# Tuning a minibinder against a bacterial Zn-ribbon methyltransferase

The target is a bacterial N-terminal Zn-ribbon domain fused to a SAM-dependent methyltransferase.

Target sequence: MNLNCPLCNSSATVFCEKPKHLFYKCNVCEGIFRPAFTYLTSEAEKAHYELHNNDVNDVRYQHFVSPIVNDVLHDFTPNDTGLDFGSGTGPVVSKMLRDQGFQMENYDLYFENNPELLTQKYNYISCCEVMEHFKQPLQEFQLLHKMLLPNGKLYCKTELFKNQKPFEDWYYKDDFTHVFIYQEATLHWIQKNLPFQKVLVYDKLIVFEGV

Starting binder: MTELEKLLLEIWDEIKDKFGAYYDADENKLIIEYIDDDGDITEVTVDLDDDDEDLDDILDKLTYVYFFRPP

This is the structural model for those sequences.
């Protein structure tokens, strides 16, 4: 079966053939993705997200997202504007930044669907545990790129596949809503083809800069 | 005990209460069993002997499981 990568539209080959875990790997950008016929329905996907334990006051949840929060606090000021893209039911990034006097709008397809927010531009955009859910990642990154002001930054958090264990043994693939898995090469492909001026890949943070 | 160690122990205790989770002493692994969307039992494995993961990496993985995976 021949599939095209939903990010770069290049050919992809079968990468994982476990029951319920069929993945293809793009031969160009190295993205690893589920075929569209395996996607949950929108109702099932929303129900899956509603089961998340999203207490914005839990210091462990705050620690988990803190790489994004800390870098926004370092790079910008309270006069700058921001978007929490894919904010979910517990927008902890927004809460932590607002507690510091920073401006944040919340957007989520299921829980805060105000499409007018997607026509605006922002100094910073948070994309925390969201990009692995992109069914059309090229369109999503094009939108994110369009929403950045000239000196703006896109702050992302997702677990990259690093090829240090067999993919079939890697826990991050087990979530059926994780439809597109990124490798470092994939991030550099995005940087070059949107384009962004650079991408910075840290252990727990990805930053796209320069539109 | 460092702040990372405190957070890790607290979240591991809550994972054990919420999930079918245990420590595998023979393999030196944390095992977290959960039921996927089809009703099948699957698991997350944290390998404590993995030289490429420090305590912050382990905490990050446990935090993901606790907040983003249904029990």
């Amino acid at each position: 079966m021949n599939l095209n990568c939903p990010l770069c539209n290049s050919s992809a080959t079968v990468f994982c053939e476990k029951p319920k875990h069929l993945f293809y790997k793009c031969n160009v950008c190295e993205g690893i993705f589920r075929p569209a016929f395996t996607y949950l329905t929108s109702e099932a996907e929303k129900a899956h997200y509603e089961l998340h334990n999203n207490d914005v006051n839990d210091v462990r949840y705050q620690h988990f997202v803190s790489p994004i929060v800390n870098d926004v606090l370092h790079d910008f000021t309270p006069n700058d504007t921001g978007l929490d893209f894919g904010s979910g039911t517990g927008p902890v990034v927004s809460k932590m930044l607002r507690d510091q006097g920073f401006q944040m709008e919340n957007y989520d397809l299921y829980f805060e669907n105000n499409p007018e927010l997607l026509t605006q531009k922002y100094n910073y955009i948070s994309c925390c545990e969201v990009m692995e859910h992109f069914k059309q990642p090229l369109q999503e990154f094009q939108l994110l790129h369009k929403m950045l002001l000239p000196n703006g930054k896109l702050y992302c958090k997702t677990e990259l596949f690093k090829n240090q264990k067999p993919f079939e043994d890697w826990y991050y693939k087990d979530d059926f809503t994780h439809v597109f898995i990124y490798q470092e090469a994939t991030l550099h492909w995005i940087q070059k083809n949107l384009p962004f001026q650079k991408v910075l890949v840290y252990d727990k943070l990805i930053v796209f800069e320069g539109v | 005990m460092t702040e990372l160690e405190k957070l890790l122990l607290e979240i591991w205790d809550e994972i054990k209460d919420k999930f079918g989770a245990y420590y595998d002493a023979d393999e030196n692994k944390l095992i977290i069993e959960y039921i996927d969307d089809d009703g099948d039992i699957t698991e997350v494995t944290v390998d404590l002997d993995d030289d490429d993961e420090d305590l912050d990496d382990i905490l990050d993985k446990l935090t993901y499981v606790y907040f983003f995976r249904p029990p």

Every structure and outcome here comes from a prediction model, and none has been measured.

## Candidate 1

L7->I + K61->R ranks lower than the starting design. Binder L7, in helix 1, rests against target R60 and H63, while K61, in helix 2, lies on target Y171 near the like charge of K165. Both changes are conservative, yet the model cannot place the variant reliably, so the cause is unclear.

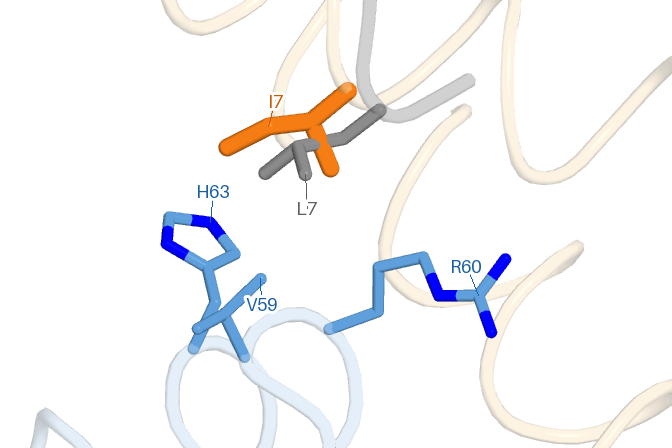
L7->I beside target V59, R60 and H63, with the old side chain gray, the new one orange and target residues blue. These views use one predicted model apiece and draw its polar contacts as dashes; a bond that most other predictions lack is treated as absent in the text.

## Candidate 2

D56->K + D57->Y + K61->N ranks far worse than the parent, still the starting design. Both helix 2 aspartates form salt bridges with target K204, and D56 also hydrogen-bonds to target H63. No dependable binding mode emerges. Removing both acids and putting a lysine near K204 is a plausible cause, though K61 changes too.

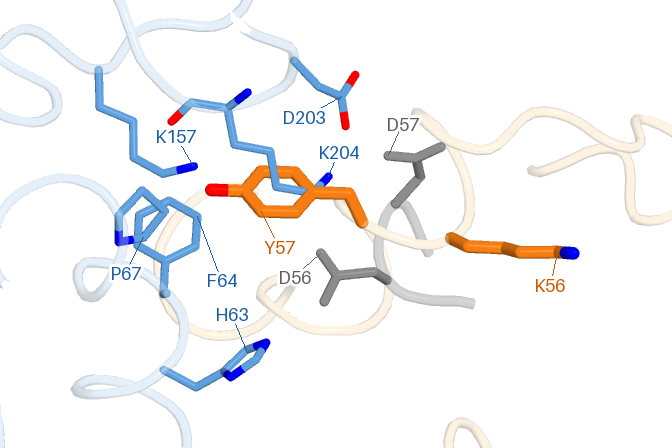
D56->K and D57->Y, laid onto the parent's pose, near target H63, D203 and K204.

## Candidate 3

L59->S is computed to be unfavorable. This helix 2 leucine leans on target H63, and with serine the docking becomes uncertain. The small polar side chain may give up nonpolar contact, weaken the helix, or both.

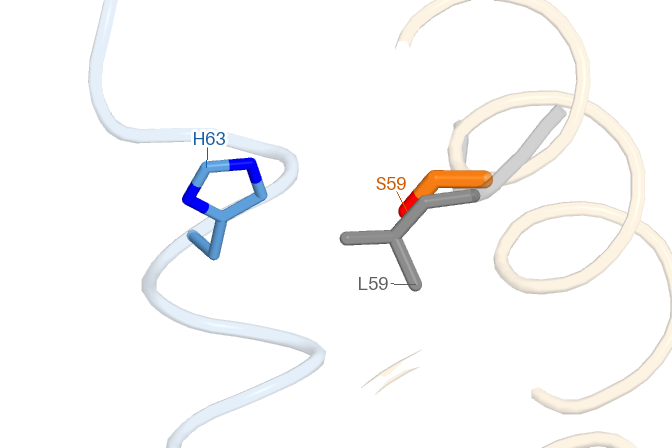
L59->S next to target H63.

## Candidate 4

Y34->F + D37->N ranks higher and becomes the parent. In strand 2, F34 lacks the hydroxyl that bonded to target D174, while loop residue 37 stays against target F176. Binder D36 now reaches target K20 and F176, and P70 meets target H48, although R69 loses its salt bridge to target D175. A neutral amide may suit the F176 ring better than an acid, but neither change is tested alone.

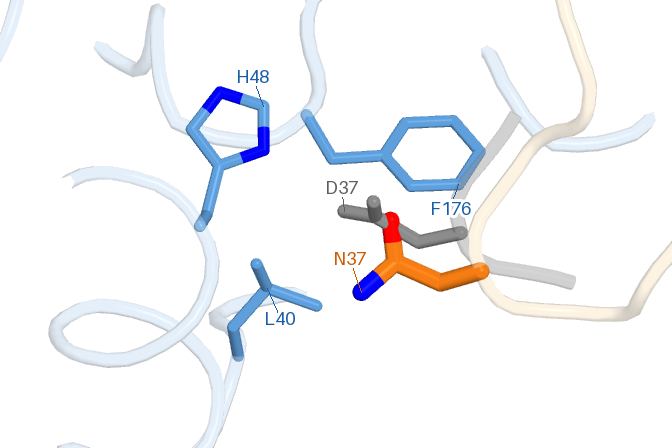
D37->N among target L40, H48 and F176.

## Candidate 5

E10->S is superior by the score and is kept. The helix 1 glutamate only grazes target R60, whereas serine hydrogen-bonds to it through both side chain and backbone. Binder E14 also settles against R60, suggesting that the shorter residue lets the arginine nestle along the helix.

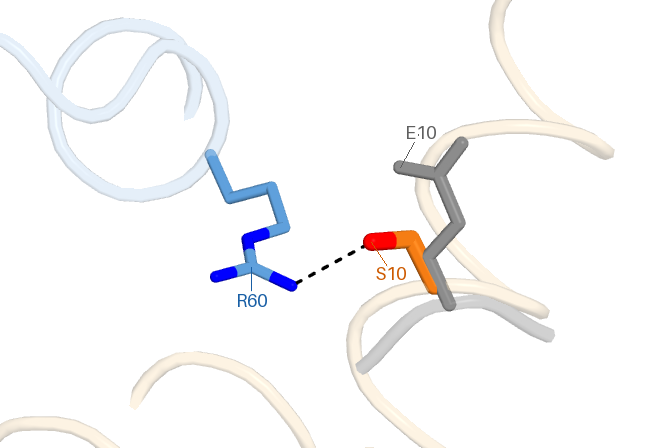
E10->S beside target R60.

## Candidate 6

L7->F + D60->N + F67->Y ranks much lower. In the parent, L7 touches target R60 and H63, and helix 2's D60 pairs with target K157. F67, further along that helix, fits among target N53, D58, R60 and Y61. The variant has no trustworthy placement, and either crowding or the missing charge could be responsible.

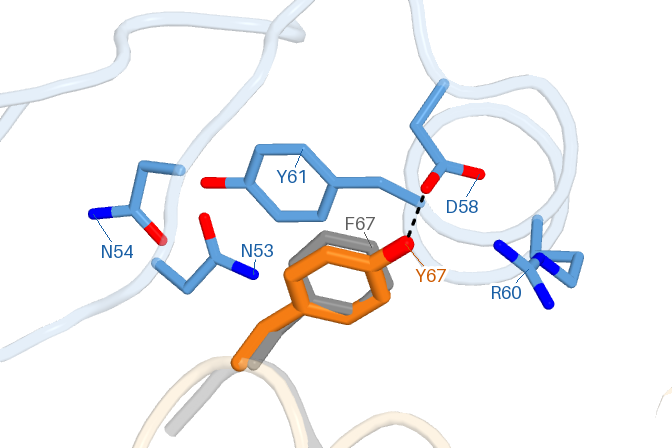
F67->Y amid target N53, D58, R60 and Y61.

## Candidate 7

F34->M + E43->R + L59->P is computed to be strongly unfavorable. Strand residues F34 and E43 have little contact with the target, while L59 meets target H63. The model finds no convincing complex. Proline lacks the backbone NH that helix 2 needs, making it the leading suspect.

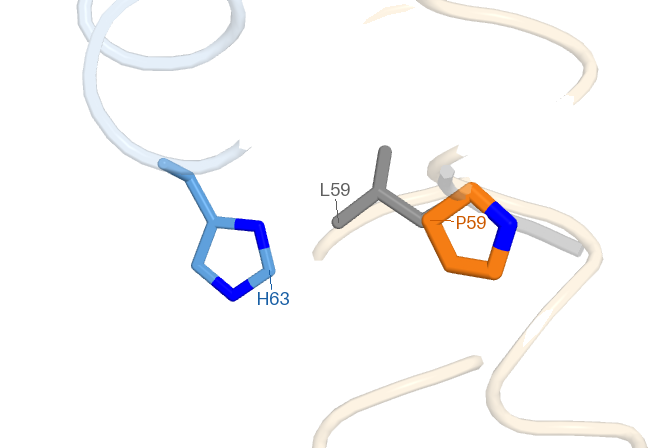
L59->P next to target H63.

## Candidate 8

L7->S + D56->Y + D60->E ranks worse. Serine loses the leucine's contacts with target R60 and H63. Y56 lies against target H63 and K204 but gives up the aspartate's hydrogen bond and salt bridge. E60 preserves the pairing with target K157, so the other two changes look more costly.

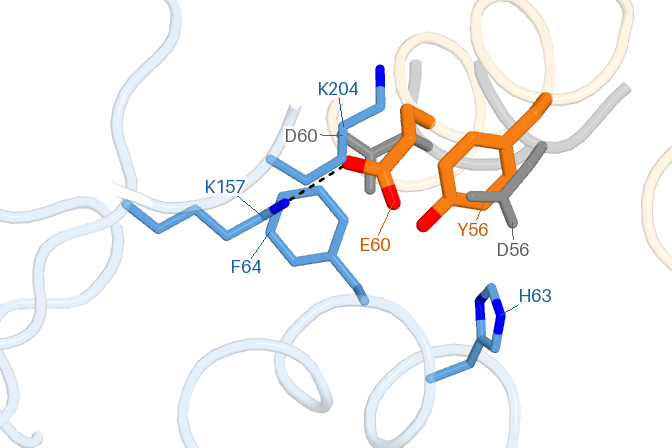
D60->E and D56->Y near target H63, F64, K157 and K204.

## Candidate 9

T63->Q + P70->G is inferior by the score. In helix 2, Q63 stays on target F64 and adds hydrogen bonds to H63 and the R60 backbone. In the tail, glycine abandons proline's contacts with target H48 and L51, and several contacts elsewhere slip. Those losses, or a floppier tail, may outweigh the new bonds.

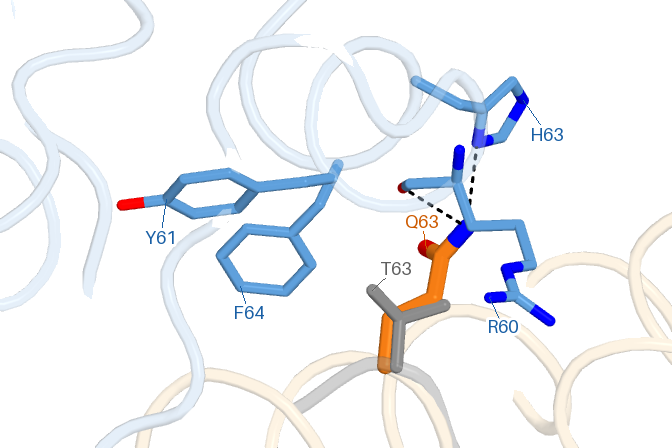
T63->Q among target R60, Y61, H63 and F64.

## Candidate 10

D40->F + K61->E ranks lower. In strand 3, F40 still touches target K20 but cannot form the aspartate's salt bridge. E61 remains on target Y171 and removes the like-charge pairing with K165. That relief should help, which points tentatively to position 40.

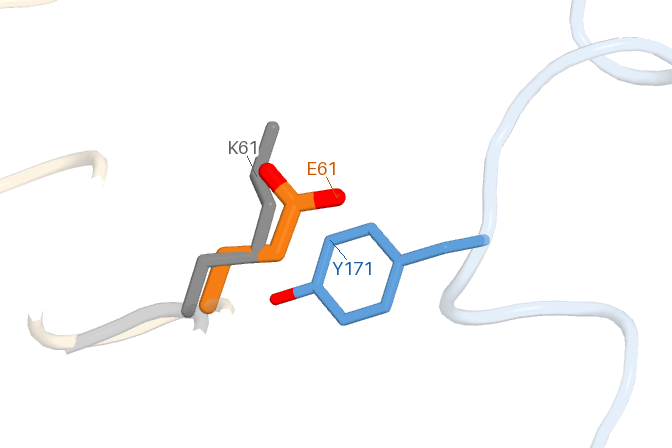
K61->E beside target Y171.

## Candidate 11

L4->R + Y64->A ranks far below the parent. L4, in helix 1, only brushes target H63. Binder Y64, in helix 2, fills a largely aromatic pocket formed by target F64, E129, Y171, Y172 and H178. Alanine reaches only F64, and binder F67 loses its backbone bond to target N53. The emptied pocket is the likeliest explanation.

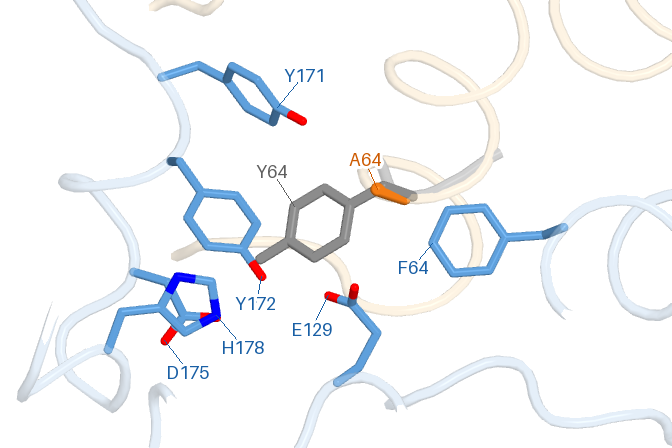
Y64->A facing target F64, E129, Y171, Y172 and H178.

## Candidate 12

L4->E + E14->D is computed to be favorable, giving a new parent. Both sit in helix 1: position 4 still just skims target H63, and D14 retains the salt bridge to target R60 with less surface contact. Binder D56 and L59 lose interactions with H63, so the contacts do not explain the gain.

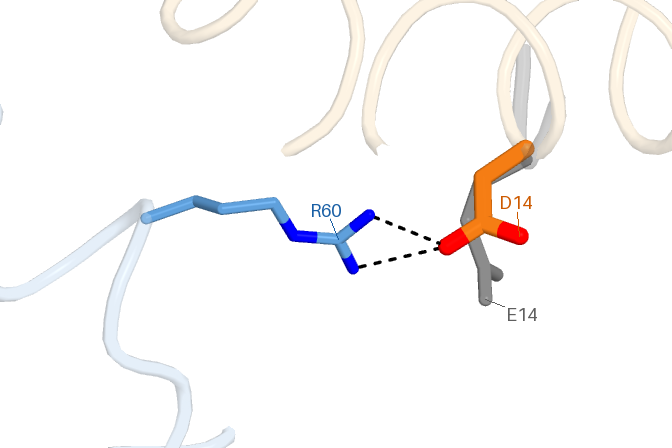
E14->D beside target R60.

## Candidate 13

T45->I + Y64->M ranks about level, and the parent stays. Position 45, in strand 3, has no stable target contact either way. Methionine loses tyrosine's hydrogen bonds to target D175 and H178 but still reaches F64, E129, Y171 and Y172. Filling this pocket seems to matter more than the hydroxyl.

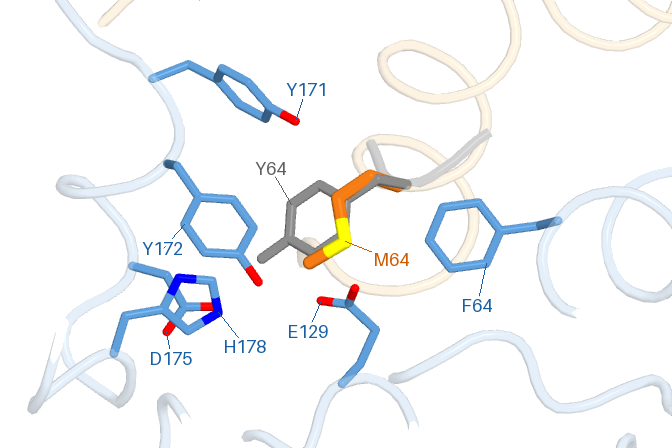
M64 replacing Y64 among target F64, E129, Y171, Y172, D175 and H178.

## Candidate 14

D40->E + T63->S leaves the ranking essentially unchanged and is not kept. E40 maintains the salt bridge to target K20, and S63 still meets target F64. Each change preserves the local chemistry, which probably explains the tolerance.

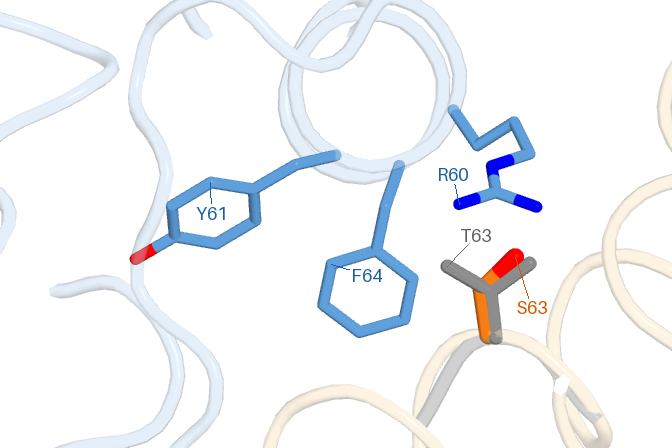
T63->S near target R60, Y61 and F64.

## Candidate 15

T42->A is roughly neutral by the score, so the parent stands. Neither side chain at this strand 3 position engages the target consistently.

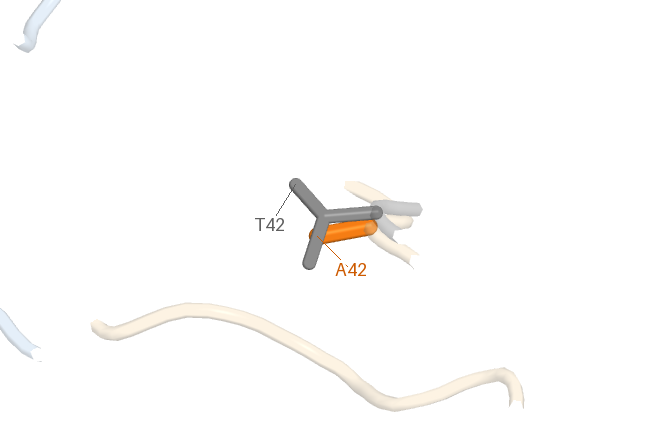
T42->A, with no target residue close enough to draw.

## Candidate 16

T42->A + R69->M + P70->R ranks better, and all three changes carry forward. In the tail, M69 lies against target Y171, whereas arginine touched D175. R70 keeps only a glancing contact with target L51. Elsewhere, binder N37 gains hydrogen bonds to target H48 and the F176 backbone, and F34 meets target D174, while Y64, Y66 and F68 shed some contacts. Since T42->A alone is neutral, the tail changes probably drive the gain, perhaps through methionine's fit against the aromatic ring.

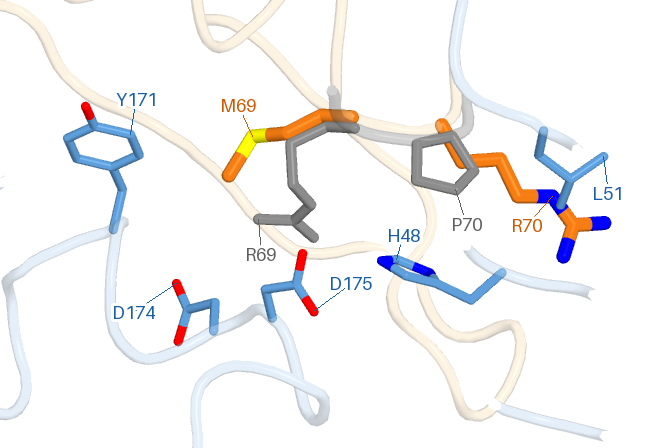
R69->M and P70->R near target H48, L51, Y171, D174 and D175.

## Candidate 17

D40->W is computed to be unfavorable. Tryptophan lies against target K20 but forfeits the salt bridge. Together with the phenylalanine and glutamate variants, this isolated change suggests that position 40 needs a negative charge.

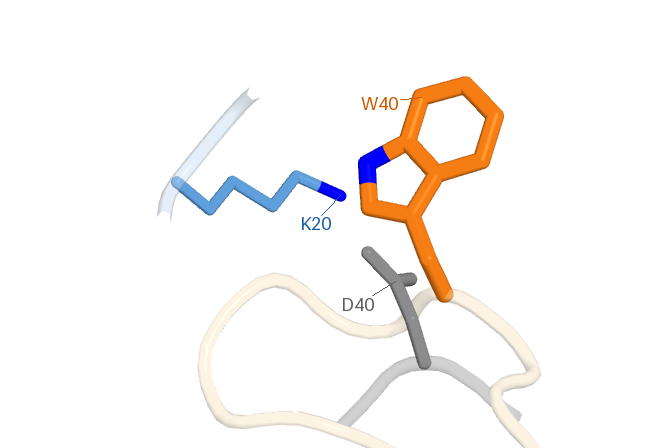
D40->W beside target K20.

## The final design

Candidate 16 is the best overall, ranking far above the start with a confidently predicted interface. It carries L4->E + E10->S + E14->D + Y34->F + D37->N + T42->A + R69->M + P70->R.

Final binder: MTEEEKLLLSIWDDIKDKFGAYYDADENKLIIEFIDNDGDIAEVTVDLDDDDEDLDDILDKLTYVYFFMRP

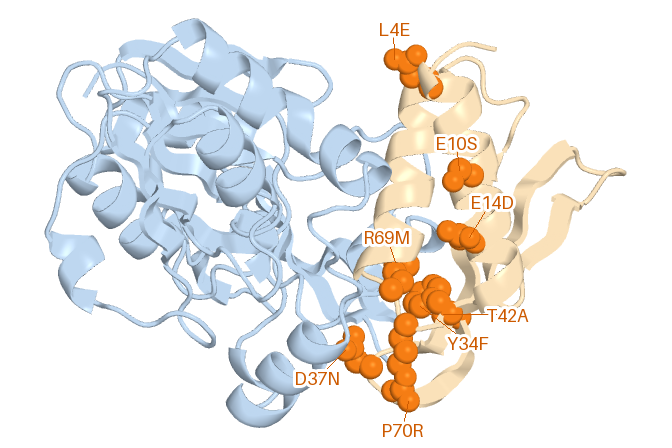
The final complex, with the target pale blue, the binder pale orange and changed side chains as orange spheres.

## What this target wants

The predictions favor a large hydrophobic side chain, tyrosine or methionine, at binder position 64 to fill the pocket around target F64, Y171 and Y172. Nearby, the best design sets F67 and F68 against target Y61, and M69 against Y171.

Around target R60 and H63, the favored arrangement is leucine at binder position 7, a small hydrogen-bonding serine at 10 and an acid at 14, with leucine retained at 59. Acids also suit the target's lysines: binder 36, 38 and 40 face K20, 57 faces K204, and 60 faces K157. Asparagine at 37 fits beside target H48 and F176.

The model disfavors an aromatic at binder position 40 and serine at 59. On less direct evidence from combined changes, it also argues against emptying the pocket at 64, replacing L7, stripping the acids facing target K204, or putting proline in helix 2.